# Mutating a minibinder against ribosome-binding factor A

The target was ribosome-binding factor A from an unclassified member of Candidatus Omnitrophota.

Target sequence: MGRVEKVANAIKEETGSIIQNELRDPRLGFITVMRVELTKDLQLARIYCSVMGSEDKKDKAMEGLESARGFIRRLLSERLKLRLSPELVFKLDKSVDYSIEISETIERIKNESKKGRGADKKT

Starting binder: SPNERERRMLLEAALKLIQWILRQIREAGQPESIIRKIEAMEGKAKEIFAREPSPENAMNQVQKQLLAILRQ

Predicted complex (target, then binder):
């Protein structure tokens, strides 16, 4: 495994941990870091994320990640002991995604529960 | 090892997804039979992540099974 691949794997694992355990932004929802592409000069890391939910929830999650970008970059620099930390670019990963169907199904279940509880089922 | 850490992180994410779903369907008053099937997915997720070489594919399989239960 070359140097670039080792650093990319370290960024993937550490970024995933930071998002899961150390960020409190309510826009983030349920995010999984799927892969990281790091440039050969180590100056740019593309971080591909899977985000649970609708397109609106995906947009809000990406906004939250962008707001946290500096914080995440600083932690990566400290924890991976990088002399120059790479610039981070967050991307949606569409390669595996049942999350839209799950979110829509949950929403439908919740709406049908509200209708059943307070709905007029008159004939 | 880095591969072991990634697998644990994704498994933990899958377990958190299952708990989130359980909260939603309990609040919505779904049948106990559906709730039990989703609860059983915690053990199934651990088995899938142990067997599947790709943690990404393991997450896909877990999500697919969760969706199938929810659509019953």

Nothing here was measured experimentally; the structures and binding effects are all computational predictions.

1. For Q63T with L66I, both in the binder's third helix, predicted binding was much higher. Q63 had hydrogen-bonded to the backbone of target Y98 and lain against Y98 and I102, whereas T63 kept only I102. I66 also reached target I102, where L66 had made no consistent contact. The binder shifted too: its L10 and A13 met target V96 and Y98, and its W20 gained a hydrogen bond to the target's G29 backbone, while its K64 and L70 lost contacts. The new seating may explain the gain, though neither mutation could be credited alone. Both were carried forward.

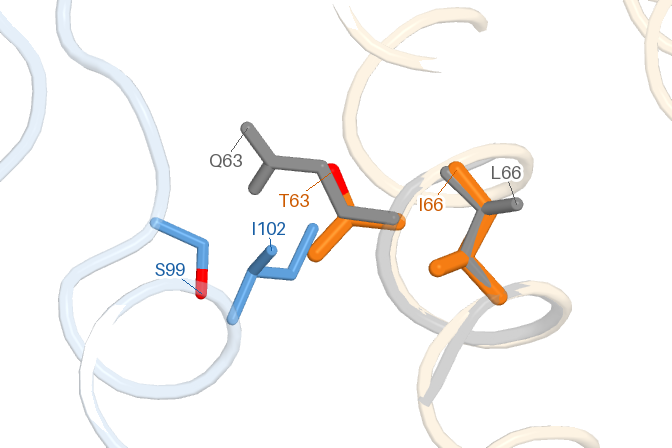
Q63T and L66I near target S99 and I102, with the old binder laid onto the new pose, old side chains in gray, new ones in orange and target residues in blue. Each close-up shows one of several predicted models, with close polar atoms joined by dashes; the description keeps to bonds found in a majority of the models.

2. When the binder took on A13I and K16Q in its first helix, the result was an improvement in predicted binding. A13 had touched only target Y98, while I13 reached F30, M34 and V96 as well. Binder position 16 rested on target F30 before and after, and binder L10, I21 and M59 each lost a contact. A larger nonpolar side chain plausibly suited the hydrophobic patch around position 13, but the mutations were not tested separately. Both were kept.

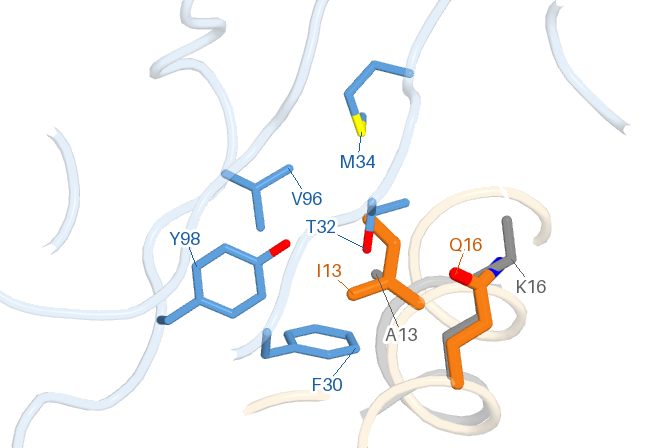
A13I and K16Q with target F30, T32, M34, V96 and Y98.

3. Computed affinity following I21H and L67V turned out far lower than for the best design so far. In the first helix, I21 had touched target I106, and in the third, L67 had covered target E101 and I102. This candidate could not be placed reliably on the target, so there were no new contacts to examine. A polar ring and a shorter side chain may have been poor partners for those isoleucines. Neither mutation was kept.

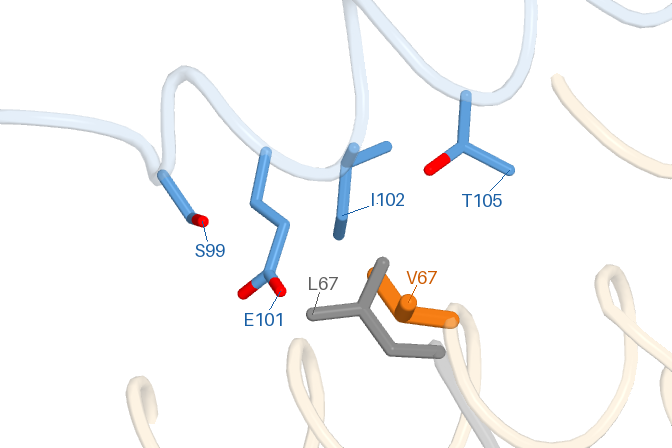
L67V beside target S99, E101, I102 and T105.

4. Carrying W20T, the binder was predicted to be much weaker than the best design so far. From the first helix, W20 had spanned target G29, F30, M52 and I106 while hydrogen-bonding to the G29 backbone. With threonine, no dependable binding arrangement emerged. Tryptophan combines a broad nonpolar face with an NH donor, and threonine was probably too small to do both jobs. W20 stayed.

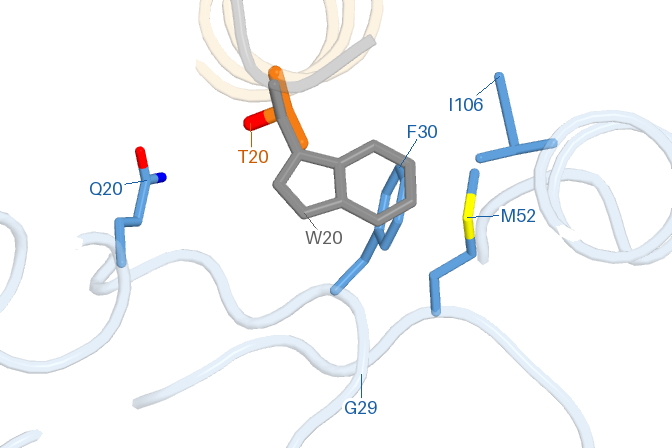
W20T with target Q20, G29, F30, M52 and I106.

5. In the model, I13D with Q16R appeared to leave the binder far worse at binding. I13 had nestled among target F30, M34, V96 and Y98, but D13 only grazed F30, T32 and Y98, and binder M9 lost target M34. R16 still lay against target F30, as glutamine had. The likeliest cause was a carboxylate facing a hydrophobic patch, where shedding water is costly, although arginine could have contributed. The pair was dropped.

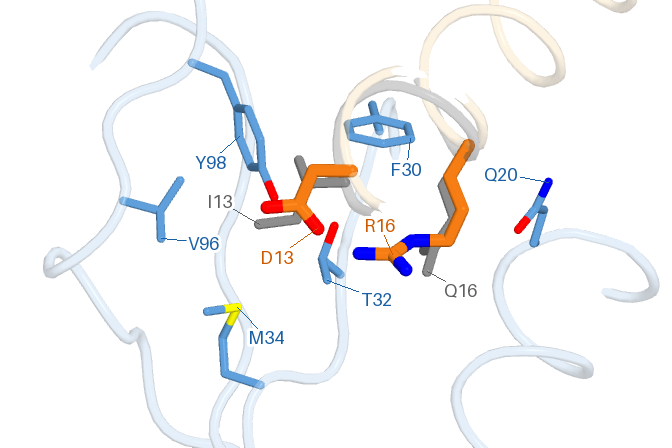
I13D and Q16R with target Q20, F30, T32, M34, V96 and Y98.

6. Predicted binding with L17I and L67H worsened sharply. In the first helix, position 17 kept target F30 but exchanged M52 for Y98, and binder I13 lost its hold on F30. H67 stayed against target E101 and hydrogen-bonded to T105, but gave up I102. Although binder I21 and I66 now touched I102, the new contacts apparently did not replace the packing of the two leucines. Either mutation could have been responsible, and both were discarded.

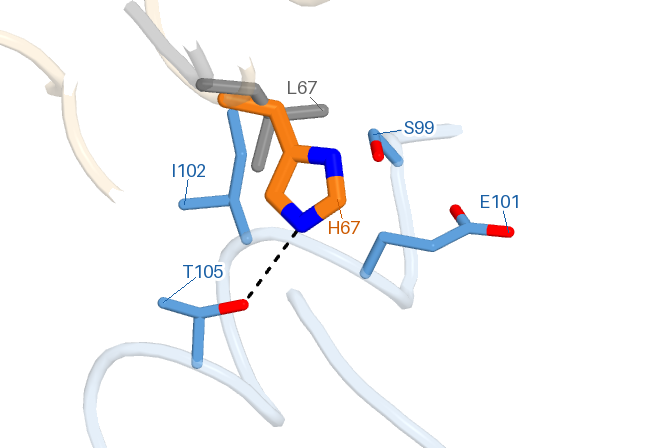
L67H beside target S99, E101, I102 and T105.

7. For W20K with Q30L, modelled binding was much lower. Q30, in a binder loop, had rested on target I109, and W20 had bridged the target's G29, F30 and M52 to its helical I106. The candidate's position on the target was too uncertain to assign contacts. Given candidate 4, losing tryptophan was the natural suspect, but this pair did not isolate it. Neither change was retained.

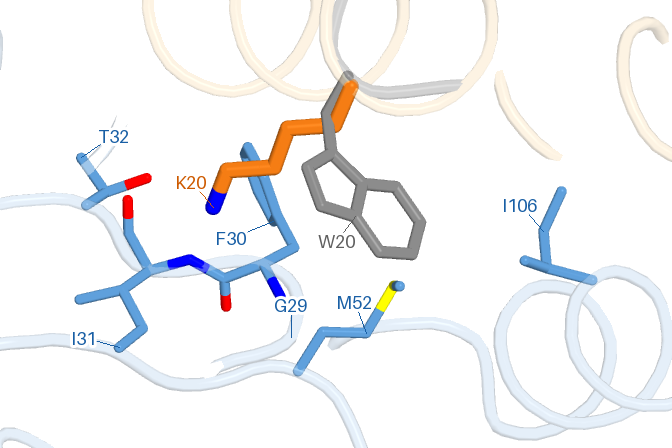
W20K laid onto the earlier pose, with target G29, F30, I31, T32, M52 and I106.

8. When the binder took on L17Q alone, the result was a large loss of predicted binding. Q17 still touched target F30 but no longer M52, and binder I13 again came away from F30. As in candidate 6, binder I21 and I66 picked up target I102 without rescuing the design. A polar amide seemed a poor substitute for leucine between a phenylalanine and a methionine, and L17 remained.

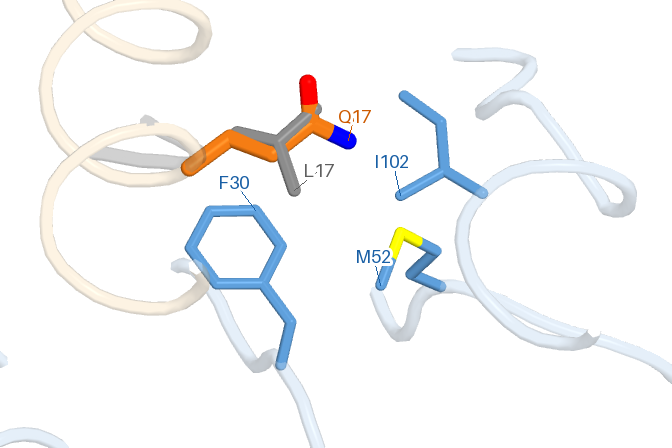
L17Q with target F30, M52 and I102.

9. Computed affinity following L17W turned out far lower. W17 kept target F30 and M52 and added Y98, S99 and I102. Elsewhere, binder L10 and I66 gained contacts while L70 lost target I109. The contacts did not explain so large a drop. The bulky ring may have strained the fit, a reminder that touching more residues need not mean fitting better. It was not kept.

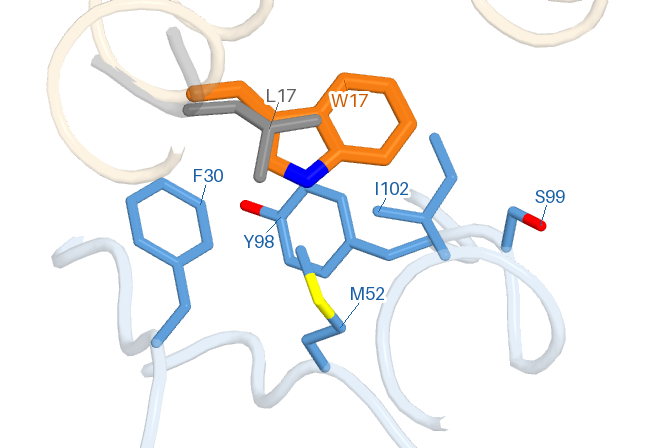
L17W with target F30, M52, Y98, S99 and I102.

10. Carrying W20N, the binder was expected to be much weaker than the best design so far. No trustworthy placement was found for it. Asparagine can donate a hydrogen bond, as tryptophan did to target G29, but it presumably lacked the reach and nonpolar surface to cover F30, M52 and I106. The mutation was set aside.

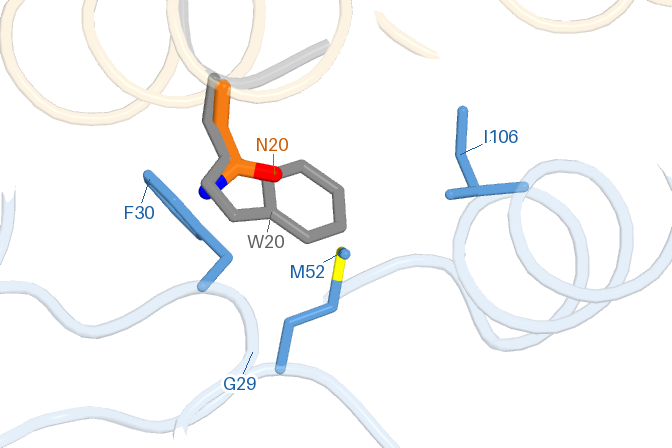
W20N laid onto the earlier pose, with target G29, F30, M52 and I106.

11. In the model, W20K on its own appeared to leave the binder far worse at binding. Again the complex was too uncertain to interpret, which showed that this mutation was damaging even without the Q30L of candidate 7. Lysine is long, but a flexible, charged chain probably could not stand in for a flat ring among target F30, M52 and I106. Tryptophan was retained.

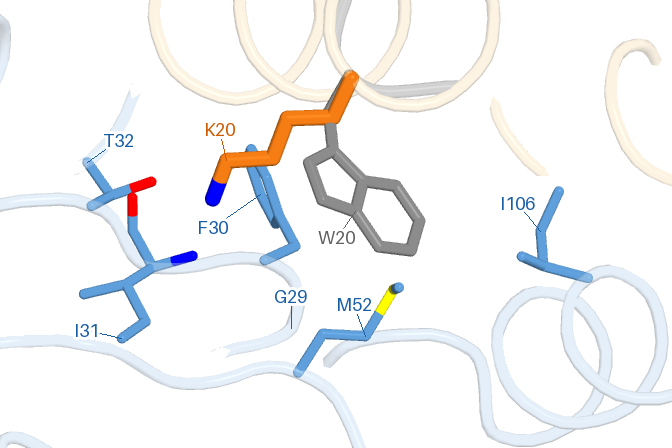
W20K alone laid onto the earlier pose, with target G29, F30, I31, T32, M52 and I106.

12. Predicted binding with R23S and T63A worsened. R23, in the first helix, had leaned on target Q20 and hydrogen-bonded to its backbone, whereas S23 made no lasting contact. T63 had sat against target I102, while A63 only brushed S99 and I102. Binder I66 gained target I102, and binder I13 lost target V96. Both shorter side chains gave up contact, so either might have caused the decline, and neither was kept.

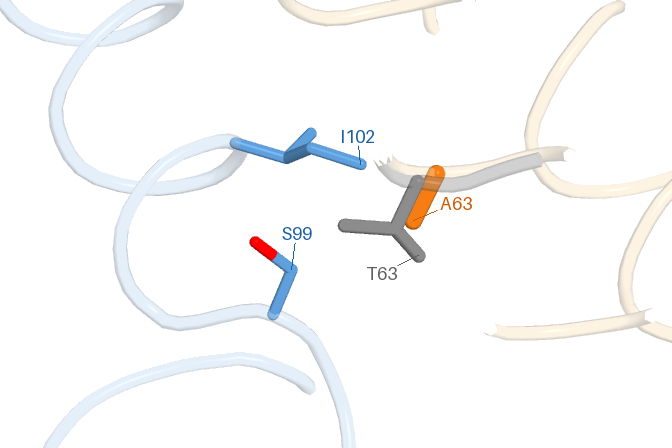
T63A beside target S99 and I102.

13. For Q30V, predicted binding was about steady. The loop glutamine had rested on target I109, and valine only skimmed it. That contact therefore seemed to contribute little, and the best design so far kept Q30.

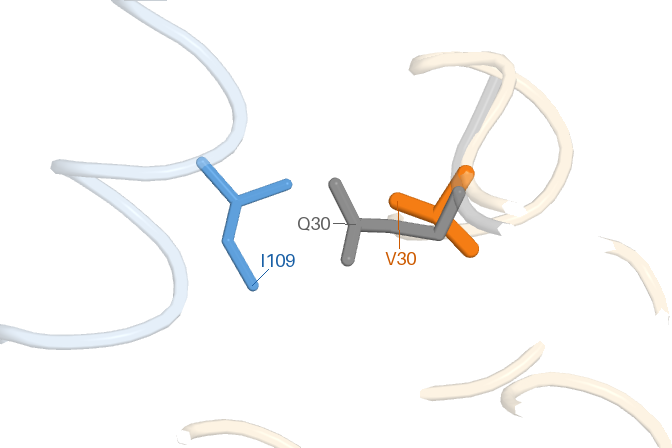
Q30V beside target I109.

14. When the binder took on T63Q, restoring the starting residue, the result was an improvement in predicted binding. T63 had touched only target I102, whereas Q63 lay against Y98, S99 and I102 and hydrogen-bonded to the backbones of D97 and S99. Binder L10, M59 and I66 gained target V96, Y98 and I102, respectively, although binder I13 and L70 each lost a contact and R23 lost its hydrogen bond. Glutamine's length probably let its amide reach the backbone of this target loop. The result also hinted that L66I had driven the gain in candidate 1, though positions 13 and 16 had changed since. Q63 was carried forward.

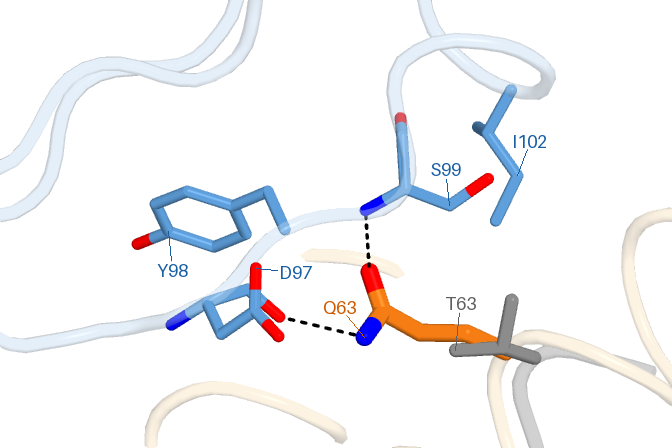
T63Q with target D97, Y98, S99 and I102.

15. Computed affinity following Q30V and M59F turned out essentially unchanged from the new best design. V30 again made only glancing contact with target I109. In the third helix, F59 kept methionine's contact with target Y98 and added V96. Binder L10 already covered V96, which may be why the addition brought no evident benefit. Neither mutation was adopted.

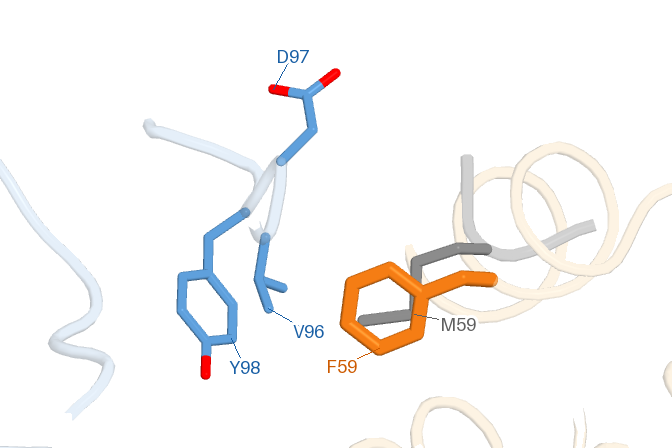
M59F with target V96, D97 and Y98.

16. Carrying Q16Y and A28Q, the binder was predicted to be about as strong as the best design so far. Y16 lay against target F30 just as glutamine had. A28, in the first helix, had hydrogen-bonded to target S113 through its backbone, and Q28 also bonded to S113 while touching I109 and K110. Extra contact at this end of the interface seemed to be worth little, and the pair was not kept.

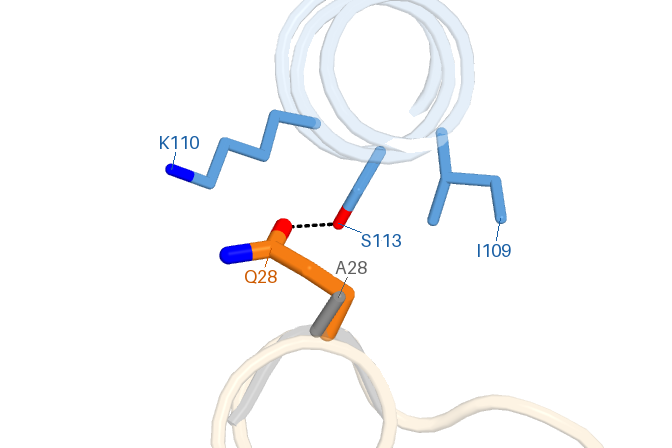
A28Q with target I109, K110 and S113.

17. Predicted binding with Q16N held roughly level. N16 touched target F30, as lysine, glutamine, arginine and tyrosine all had, suggesting that this contact asked for no particular side chain. Q16 stayed.

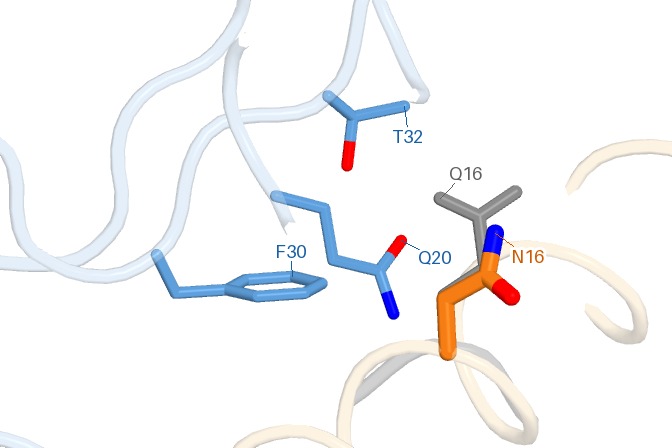
Q16N with target Q20, F30 and T32.

The best design overall was candidate 14, which differed from the start by A13I, K16Q and L66I. It was predicted to bind far better than the starting binder, and its interface was modelled with confidence.

Final binder: SPNERERRMLLEIALQLIQWILRQIREAGQPESIIRKIEAMEGKAKEIFAREPSPENAMNQVQKQILAILRQ

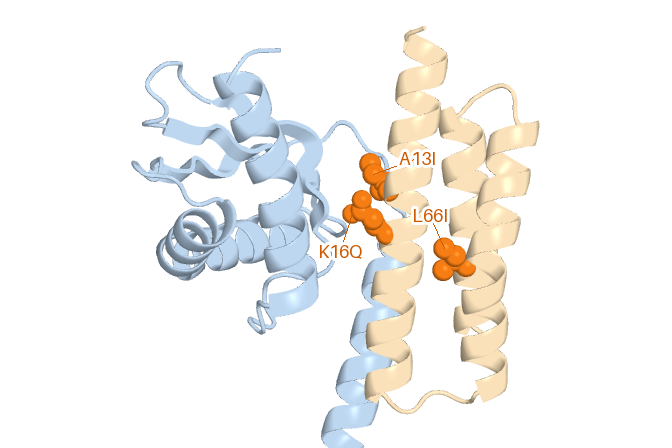
The whole final complex, with the target in pale blue, the binder in pale orange and the side chains that differ from the start as orange spheres.

The predictions favored a binder that covered the target's hydrophobic surface with two helices. On the first, they called for W20, whose ring spanned target F30, M52 and I106 while bonding to the G29 backbone, and for L17 against F30 and M52. They also favored a nonpolar side chain such as isoleucine at binder position 13, facing target F30, M34 and Y98. On the third helix, they favored Q63 for its hydrogen bonds to the target's D97 and S99 backbones, with I66 and L67 against target I102. The evidence for binder positions 13, 66 and 67 came only from paired mutations.

The changes to avoid were small, polar or charged replacements for binder W20, and a polar or much bulkier residue at 17. Less certainly, the predictions also disfavored aspartate at 13 and replacing the aliphatic I21 or L67. Binder positions 16, 28, 30 and 59 tolerated some variation, but added contacts there brought no predicted gain.